Client: Which surface of the target, a DUF45 domain-containing protein, does this 87-residue minibinder cover?

Target sequence: MSQSKSGPKDGFQEAEFQRTIVRLIAMERKPEEALDALCSHYRVERPALRIGLPRGEKKALGCYVHRERTIYISSEEYLFDPYVLIHEFYHHLRHVGGKHRGTERHARDFALSFLRNAQGTAASRSDVTC

Starting binder: MDRELHRLIREAKKRILEDGKNPFFKKAYQRLIEIHAALFDGDITEKNFAKEFLKIAEEGKKHIKEMSPEAIENLKKAIKWAKEELQ

Structure prediction before any mutation:
């Protein structure tokens, strides 16, 4: 049994980080700081973040261009949707962290884990309170 | 994809997170993030999203007394959009 899988304590620390990211993006409207924190946490280089879509892309709300190591968000308004930014960050994470061919399902699950933990743990569970 | 719809959904998710004490909002949030992610990914149609969203929004009407005027207005706009999509 490795320490990295040992218990709820590691899960609480990860959940707190995930809540912080969602709050930075959605509540504090600081997507650049959220991206910095994501990069520090996962120990990857910082991708560029740009408004708009790359040439030839018309319908996406965001995308990640591997060659440019750049996250594109189609309009400024979507910068403040945690799902969009975190979904595209996952593609960066897989690009620089390995040769894994992540599916969109993996990016979706990654982003949803952040959003699910944004509701907090202690207030929504009775195991710690009265 | 309708930019106004995405903005309304984002503001609803934000409002629900700010008021995490209400059990209805917690349950609504969990459902909303799932169907919105599916819509972003192209896994469901706008019509199917509208059906599911309308169920959440109609239940939310029972909790209007717990909503700010801005949240009520956003709820009304979202319901109007969903009903028009389902026509």
């Amino acid at each position: 049994m490795s320490q990295s899988k040992s218990g709820p304590k590691d899960g609480f620390q990860e959940a707190e980080f995930q809540r912080t990211i969602v709050r930075l993006i959605a509540m504090e409207r600081k997507p650049e700081e959220a991206l910095d924190a994501l990069c520090s946490h996962y120990r990857v280089e910082r991708p560029a973040l740009r408004i708009g879509l790359p040439r030839g892309e018309k319908k996406a709300l965001g995308c990640y261009v591997h060659r440019e190591r750049t996250i594109y968000i189609s309009s400024e308004e979507y910068l403040f949707d945690p799902y969009v930014l975190i979904h595209e960050f996952y593609h960066h994470l897989r690009h620089v962290g390995g040769k894994h061919r992540g599916t969109e399902r993996h990016a979706r699950d990654f982003a949803l884990s952040f959003l699910r933990n944004a509701q907090g743990t202690a207030a929504s569970r009775s195991d710690v309170t009265c | 994809m309708d930019r106004e719809l995405h903005r309304l959904i984002r503001e609803a998710k934000k409002r629900i997170l700010e008021d995490g004490k209400n059990p209805f909002f917690k349950k609504a949030y969990q459902r909303l993030i799932e169907i919105h992610a599916a819509l972003f990914d192209g896994d469901i149609t706008e019509k199917n999203f509208a059906k599911e969203f309308l169920k959440i929004a109609e239940e939310g009407k029972k909790h209007i007394k717990e909503m700010s005027p801005e949240a009520i207005e956003n709820l009304k706009k979202a319901i109007k959009w969903a009903k028009e999509e389902l026509q």

Consultant: It covers a mostly helical surface that mixes hydrophobic and charged side chains. The binder's first helix lies along target M27, E77, Y78, F80 and D81, while its second crosses target Y83, R108, L112, L115, R116 and Q119. All structures and effects on binding here are computed from a model's assessment of the interface, and none is measured.

Client: True or false: R10H, in the first helix, would boost the binder's affinity.

Consultant: False; predicted affinity stays level. Binder R10 hydrogen-bonds to the backbone of target E77 and rests against target F80. The shorter histidine gives up that bond but keeps F80 and adds target A26. A backbone hydrogen bond from binder K26 to target Q119 also disappears, so neither bond seems essential. The starting sequence remains the working design, on which the next variant is built.

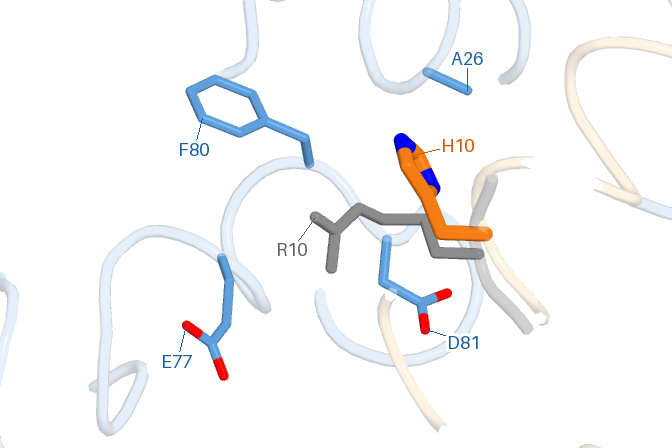
R10H beside target A26, E77, F80 and D81, with the old side chain in gray, the new one in orange and target residues in blue. Dashes in these pictures mark polar contacts in a single prediction; a bond that most other predictions lack is treated as absent in the text.

Client: Does D43N, in a binder loop, weaken the interaction?

Consultant: No, the modelled interaction is essentially unaffected. Binder D43 forms a salt bridge with target R108, whereas the uncharged asparagine finds no lasting partner. That suggests this bridge is dispensable, perhaps because binder D41 also pairs with R108. The working design keeps D43.

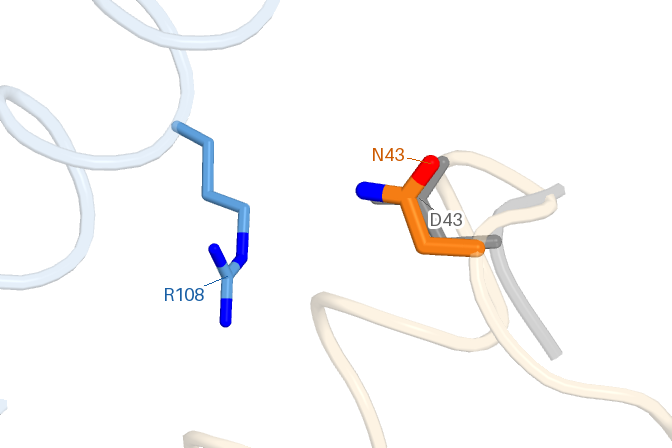
D43N with target R108.

Client: Is R10Q likely to be harmful to binding?

Consultant: No, it is predicted to be neutral. Glutamine trades the arginine's contacts with target E77 and F80 for packing and a hydrogen bond with target D81, and binder H6 comes to touch E77 and D81. Meanwhile, binder K13 loses its salt bridge to D81, and binder K26 its backbone bond to target Q119. The gains and losses may cancel, and the substitution is set aside.

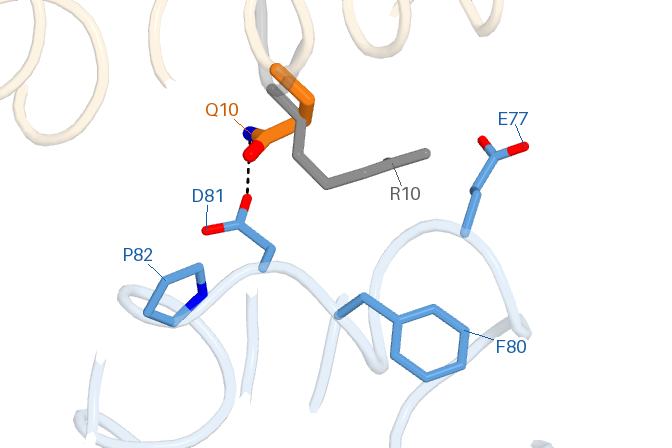
R10Q with target E77, F80, D81 and P82.

Client: Rate A37V, in the second helix: helps, hurts, or neutral?

Consultant: It hurts badly in the prediction. Binder A37 nestles against target Y83, R108 and L112, and with valine the binder can no longer be placed reliably. My inference is that a space suited to alanine's methyl group cannot take a branched side chain. A37 stays.

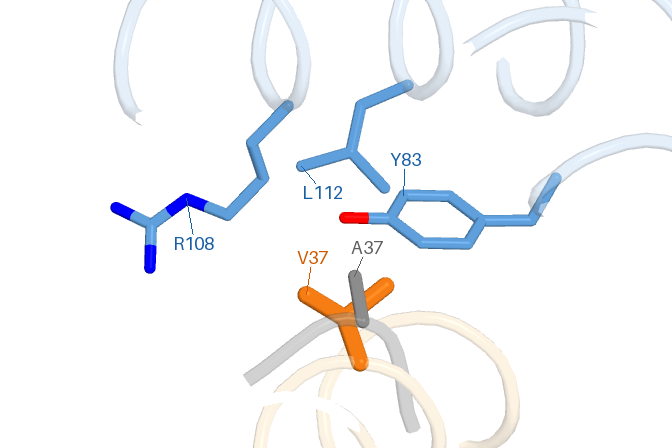
A37V with target Y83, R108 and L112.

Client: True or false: D41A would raise affinity for the target.

Consultant: False; predicted affinity drops sharply. Binder D41, on the second helix, lies against target Y83, hydrogen-bonds to it and forms a salt bridge with target R108. Alanine can make neither polar interaction, and the variant has no dependable binding arrangement. Any relief from the nearby negative charge of target E104 apparently fails to compensate, so D41 is retained.

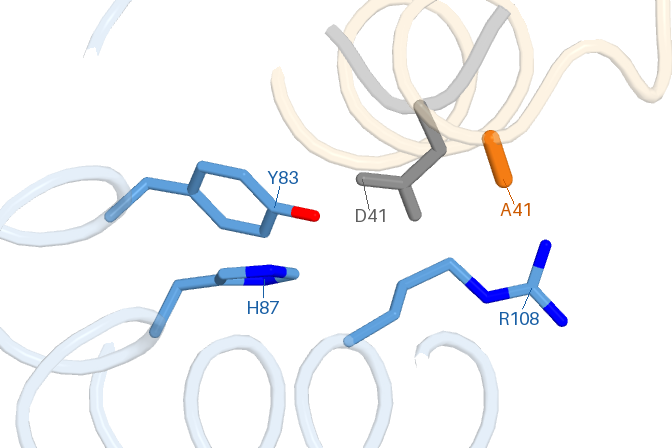
D41A with target Y83, H87 and R108.

Client: Does I33Y weaken the interaction between binder and target?

Consultant: Yes, it is predicted to weaken it greatly. Binder I33, on the second helix, fits against target L112, L115 and R116, a patch where the leucines suit a compact hydrophobic partner. Tyrosine is probably too bulky and also brings a polar hydroxyl, although the modelled complex is too uncertain to show its contacts. The working design keeps isoleucine.

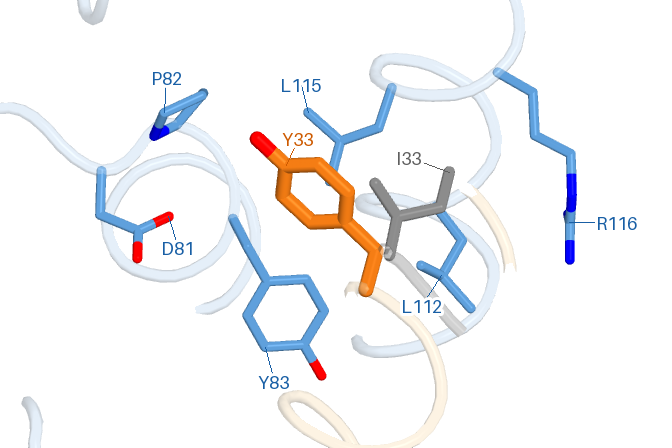
I33Y with target D81, P82, Y83, L112, L115 and R116.

Client: Back in the loop, is D43E likely to harm binding?

Consultant: No, the expected effect is neutral. Glutamate is one carbon longer than aspartate and preserves the salt bridge with target R108. Since keeping the charge and removing it give much the same result, this position looks tolerant. The working design is unchanged.

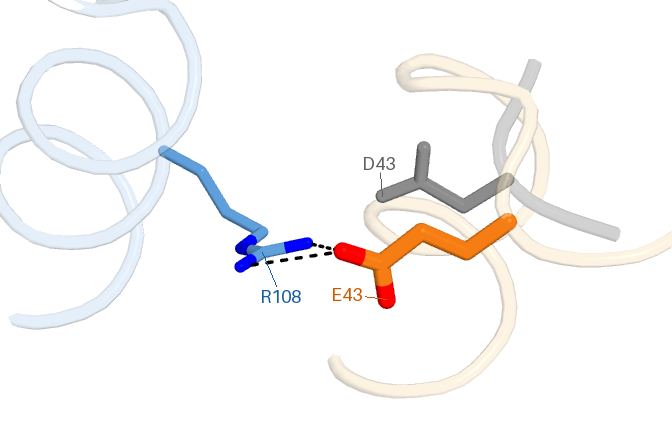
D43E with target R108.

Client: How would you rate Q30W: helpful, hurtful or neutral?

Consultant: Very hurtful to computed binding. Binder Q30 reaches from the second helix to hydrogen-bond with target Q119. Tryptophan replaces that flexible amide with a large, rigid ring system, and no convincing complex emerges. The lost bond, the added bulk or both could be responsible, and this variant cannot separate them. Q30 stays.

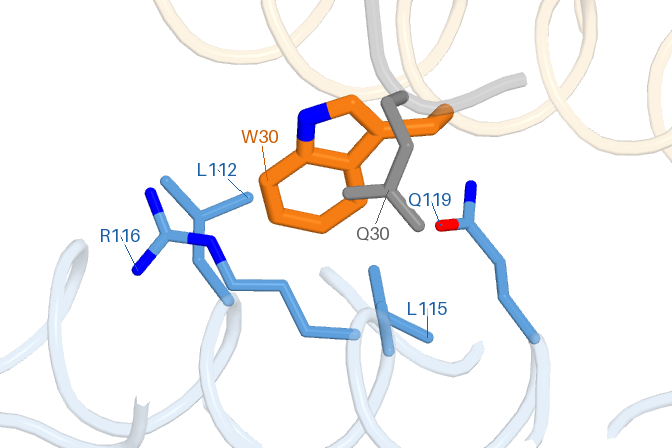
Q30W with target L112, L115, R116 and Q119.

Client: True or false: D41V would make the binder hold more tightly.

Consultant: False; modelled affinity falls steeply. Valine offers more hydrophobic surface than alanine, but it likewise cannot hydrogen-bond to target Y83 or pair with target R108, and the binder's placement again becomes uncertain. Together, these variants suggest that the aspartate's polar interactions are what matter. D41 remains.

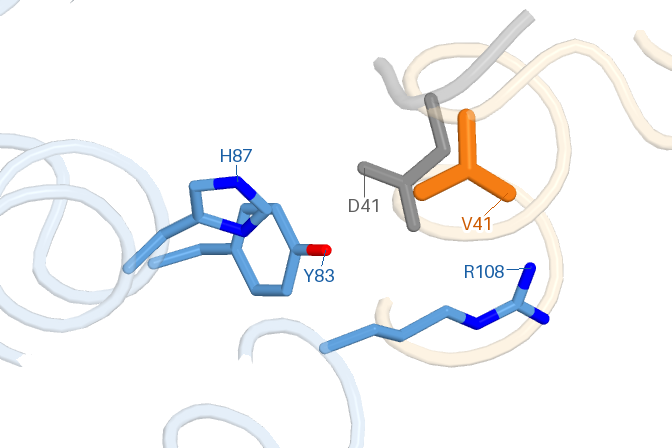
D41V, laid onto the earlier design's pose, with target Y83, H87 and R108.

Client: Does L17G, in the first helix, loosen the interaction?

Consultant: No, predicted binding is about the same. Binder L17 lies against target M27, A118 and Q119, while glycine only grazes target Q119 and G120. Binder F25 gains a backbone hydrogen bond to Q119, which may offset the missing side chain, or the leucine may simply contribute little. The substitution is not carried forward.

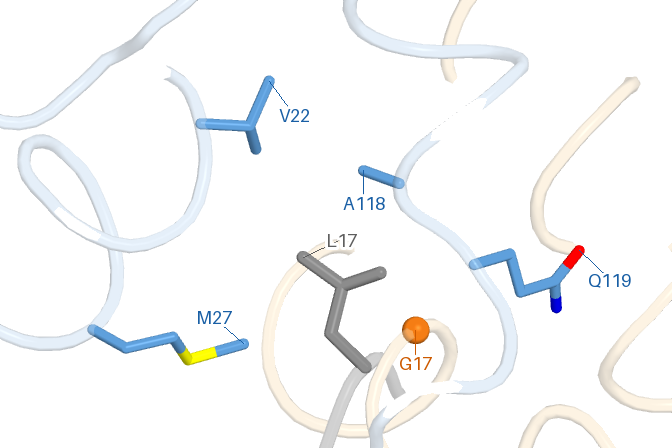
L17G with target V22, M27, A118 and Q119.

Client: Is L17K, at the same position, likely to be harmful?

Consultant: Yes, it is predicted to harm binding. Lysine leaves the leucine's patch and merely brushes target V128. Binder K14 also loses contact with target M27, and binder K26 its backbone bond to target Q119. Because glycine is tolerated, losing leucine is not explanation enough; more plausibly, a long, charged side chain sits poorly beside this largely nonpolar patch. L17 stays.

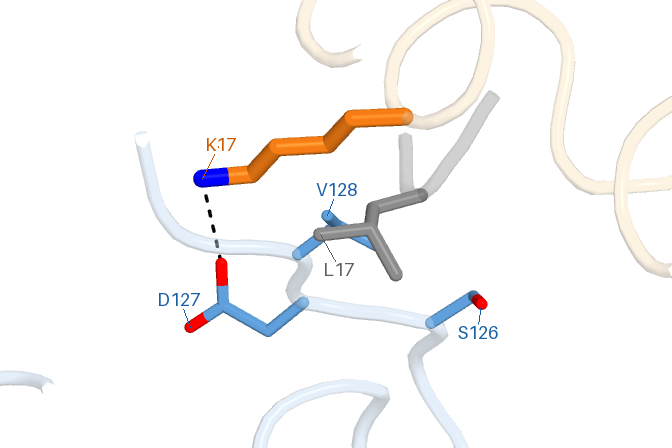
L17K, with the old binder laid onto the new pose, beside target S126, D127 and V128.

Client: Rate K13L, also in the first helix: helps, hurts, or neutral?

Consultant: It helps predicted binding. Binder K13 forms a salt bridge with target D81, whereas leucine has no persistent target contact. Binder H6 now packs against D81, and both H6 and binder H36 hydrogen-bond to it. Some packing is lost: binder K14 with target M27, binder L17 with target Q119, and binder F40 with D81. The benefit seems indirect, perhaps because removing lysine frees D81 for the histidines. K13L joins the working design.

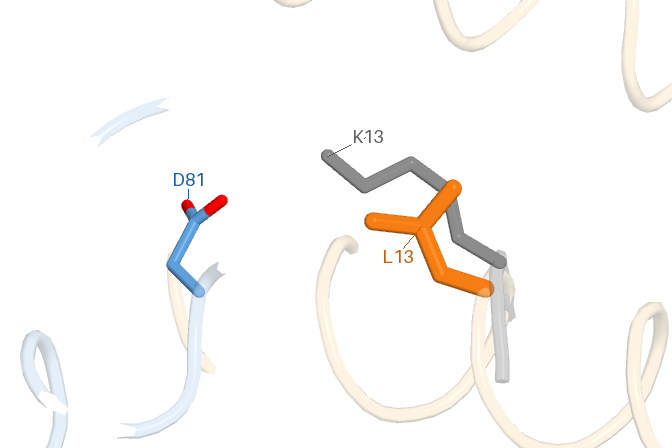
K13L with target D81.

Client: True or false: adding R10M to that design would boost affinity.

Consultant: True, predicted affinity goes up. With L13 present, binder R10 touches target F80 but sits near target R29, another positive charge. Methionine is uncharged and settles against target D81, so it may relieve repulsion while still offering a flexible packing surface. The level results for histidine and glutamine come from designs with K13, so they cannot show whether methionine itself is special. The working design now carries K13L and R10M.

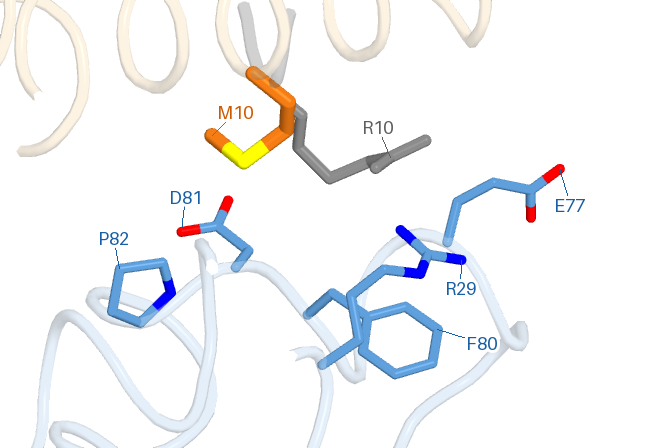
R10M with target R29, E77, F80, D81 and P82.

Client: Does A37L weaken this design's interaction with the target?

Consultant: Yes, severely, according to the prediction. Binder A37 still sits against target Y83, R108 and L112, and leucine leaves the binder without a trustworthy docked position. Leucine, unlike valine, is very comfortable in helices, so excess size is the simplest explanation for both results. Alanine stays.

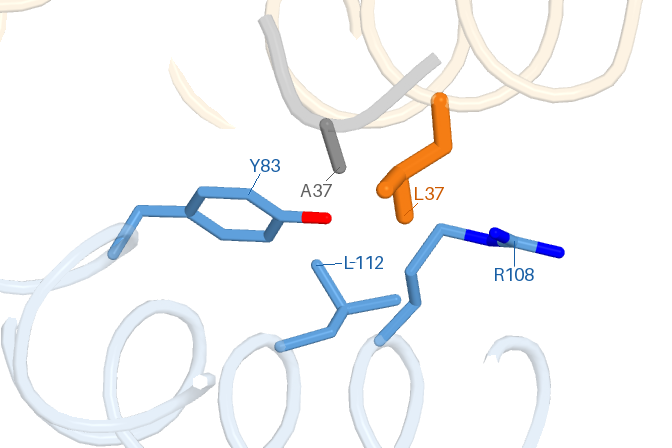
A37L with target Y83, R108 and L112.

Client: Is I33E likely to be harmful to binding?

Consultant: Yes, it is expected to be very harmful. Binder I33 packs against target L112, L115 and R116, but the glutamate variant yields no reliable complex. Although glutamate could in principle pair with R116, burying its charge beside the leucines probably costs too much. The working design keeps I33.

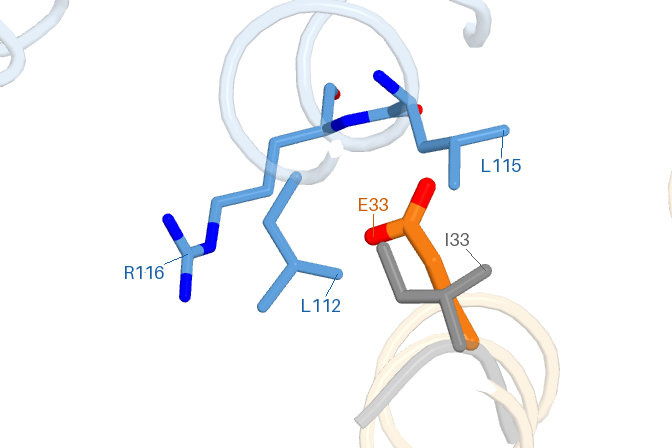
I33E, laid onto the earlier design's pose, with target L112, L115 and R116.

Client: And D19A, in a binder loop: does it help, hurt or make no difference?

Consultant: It makes essentially no difference to computed binding. Neither aspartate nor alanine holds a steady contact with the target, which fits that result. Binder L17 regains its contact with target Q119 without evident benefit, and the substitution is left out.

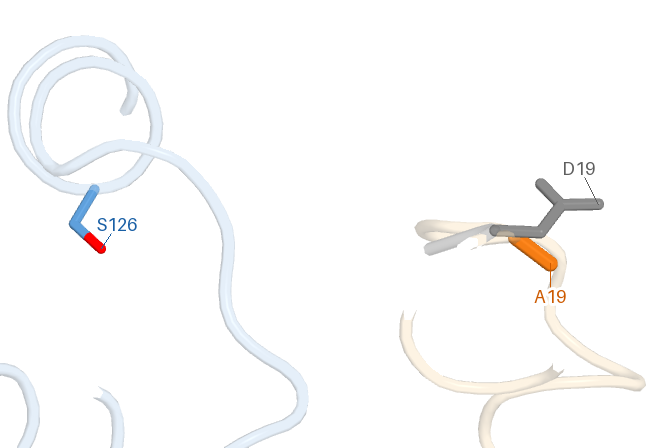
D19A with target S126.

Client: Which design comes out best overall?

Consultant: The one with R10M and K13L, whose modelled interface is confident and whose predicted binding is far better than that of the start.

Final binder: MDRELHRLIMEALKRILEDGKNPFFKKAYQRLIEIHAALFDGDITEKNFAKEFLKIAEEGKKHIKEMSPEAIENLKKAIKWAKEELQ

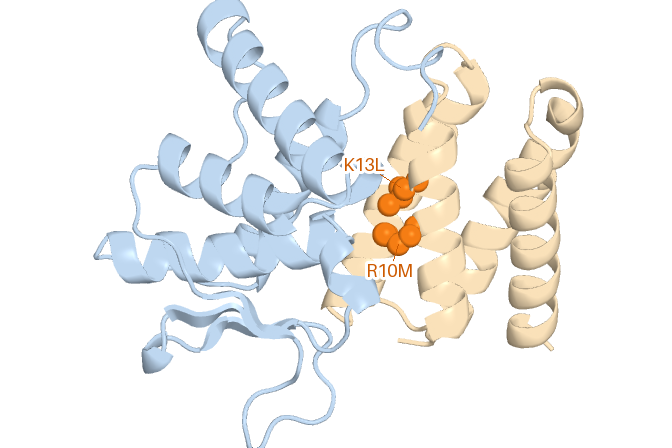
The whole final complex, with the target in pale blue, the binder in pale orange and the substituted side chains M10 and L13 as orange spheres.

Client: So what does this target want from a binder?

Consultant: The predictions favor a closely fitted second helix. That means a compact hydrophobic I33 against target L112 and L115, a tiny A37 against target Y83, R108 and L112, an acidic D41 for target Y83 and R108, and a slender, polar Q30 facing target Q119. Binder Y29, E34 and F40 also make contacts, though no variant tests their importance.

The first helix has more room for change. There the predictions favor uncharged, hydrophobic L13 and, alongside it, M10, with binder H6 and H36 hydrogen-bonding to target D81. Binder loop positions 19 and 43 appear tolerant. What the predictions disfavor in the binder is extra bulk at 30, 33 or 37, a negative charge at 33, a nonpolar side chain at 41, and lysine at 17.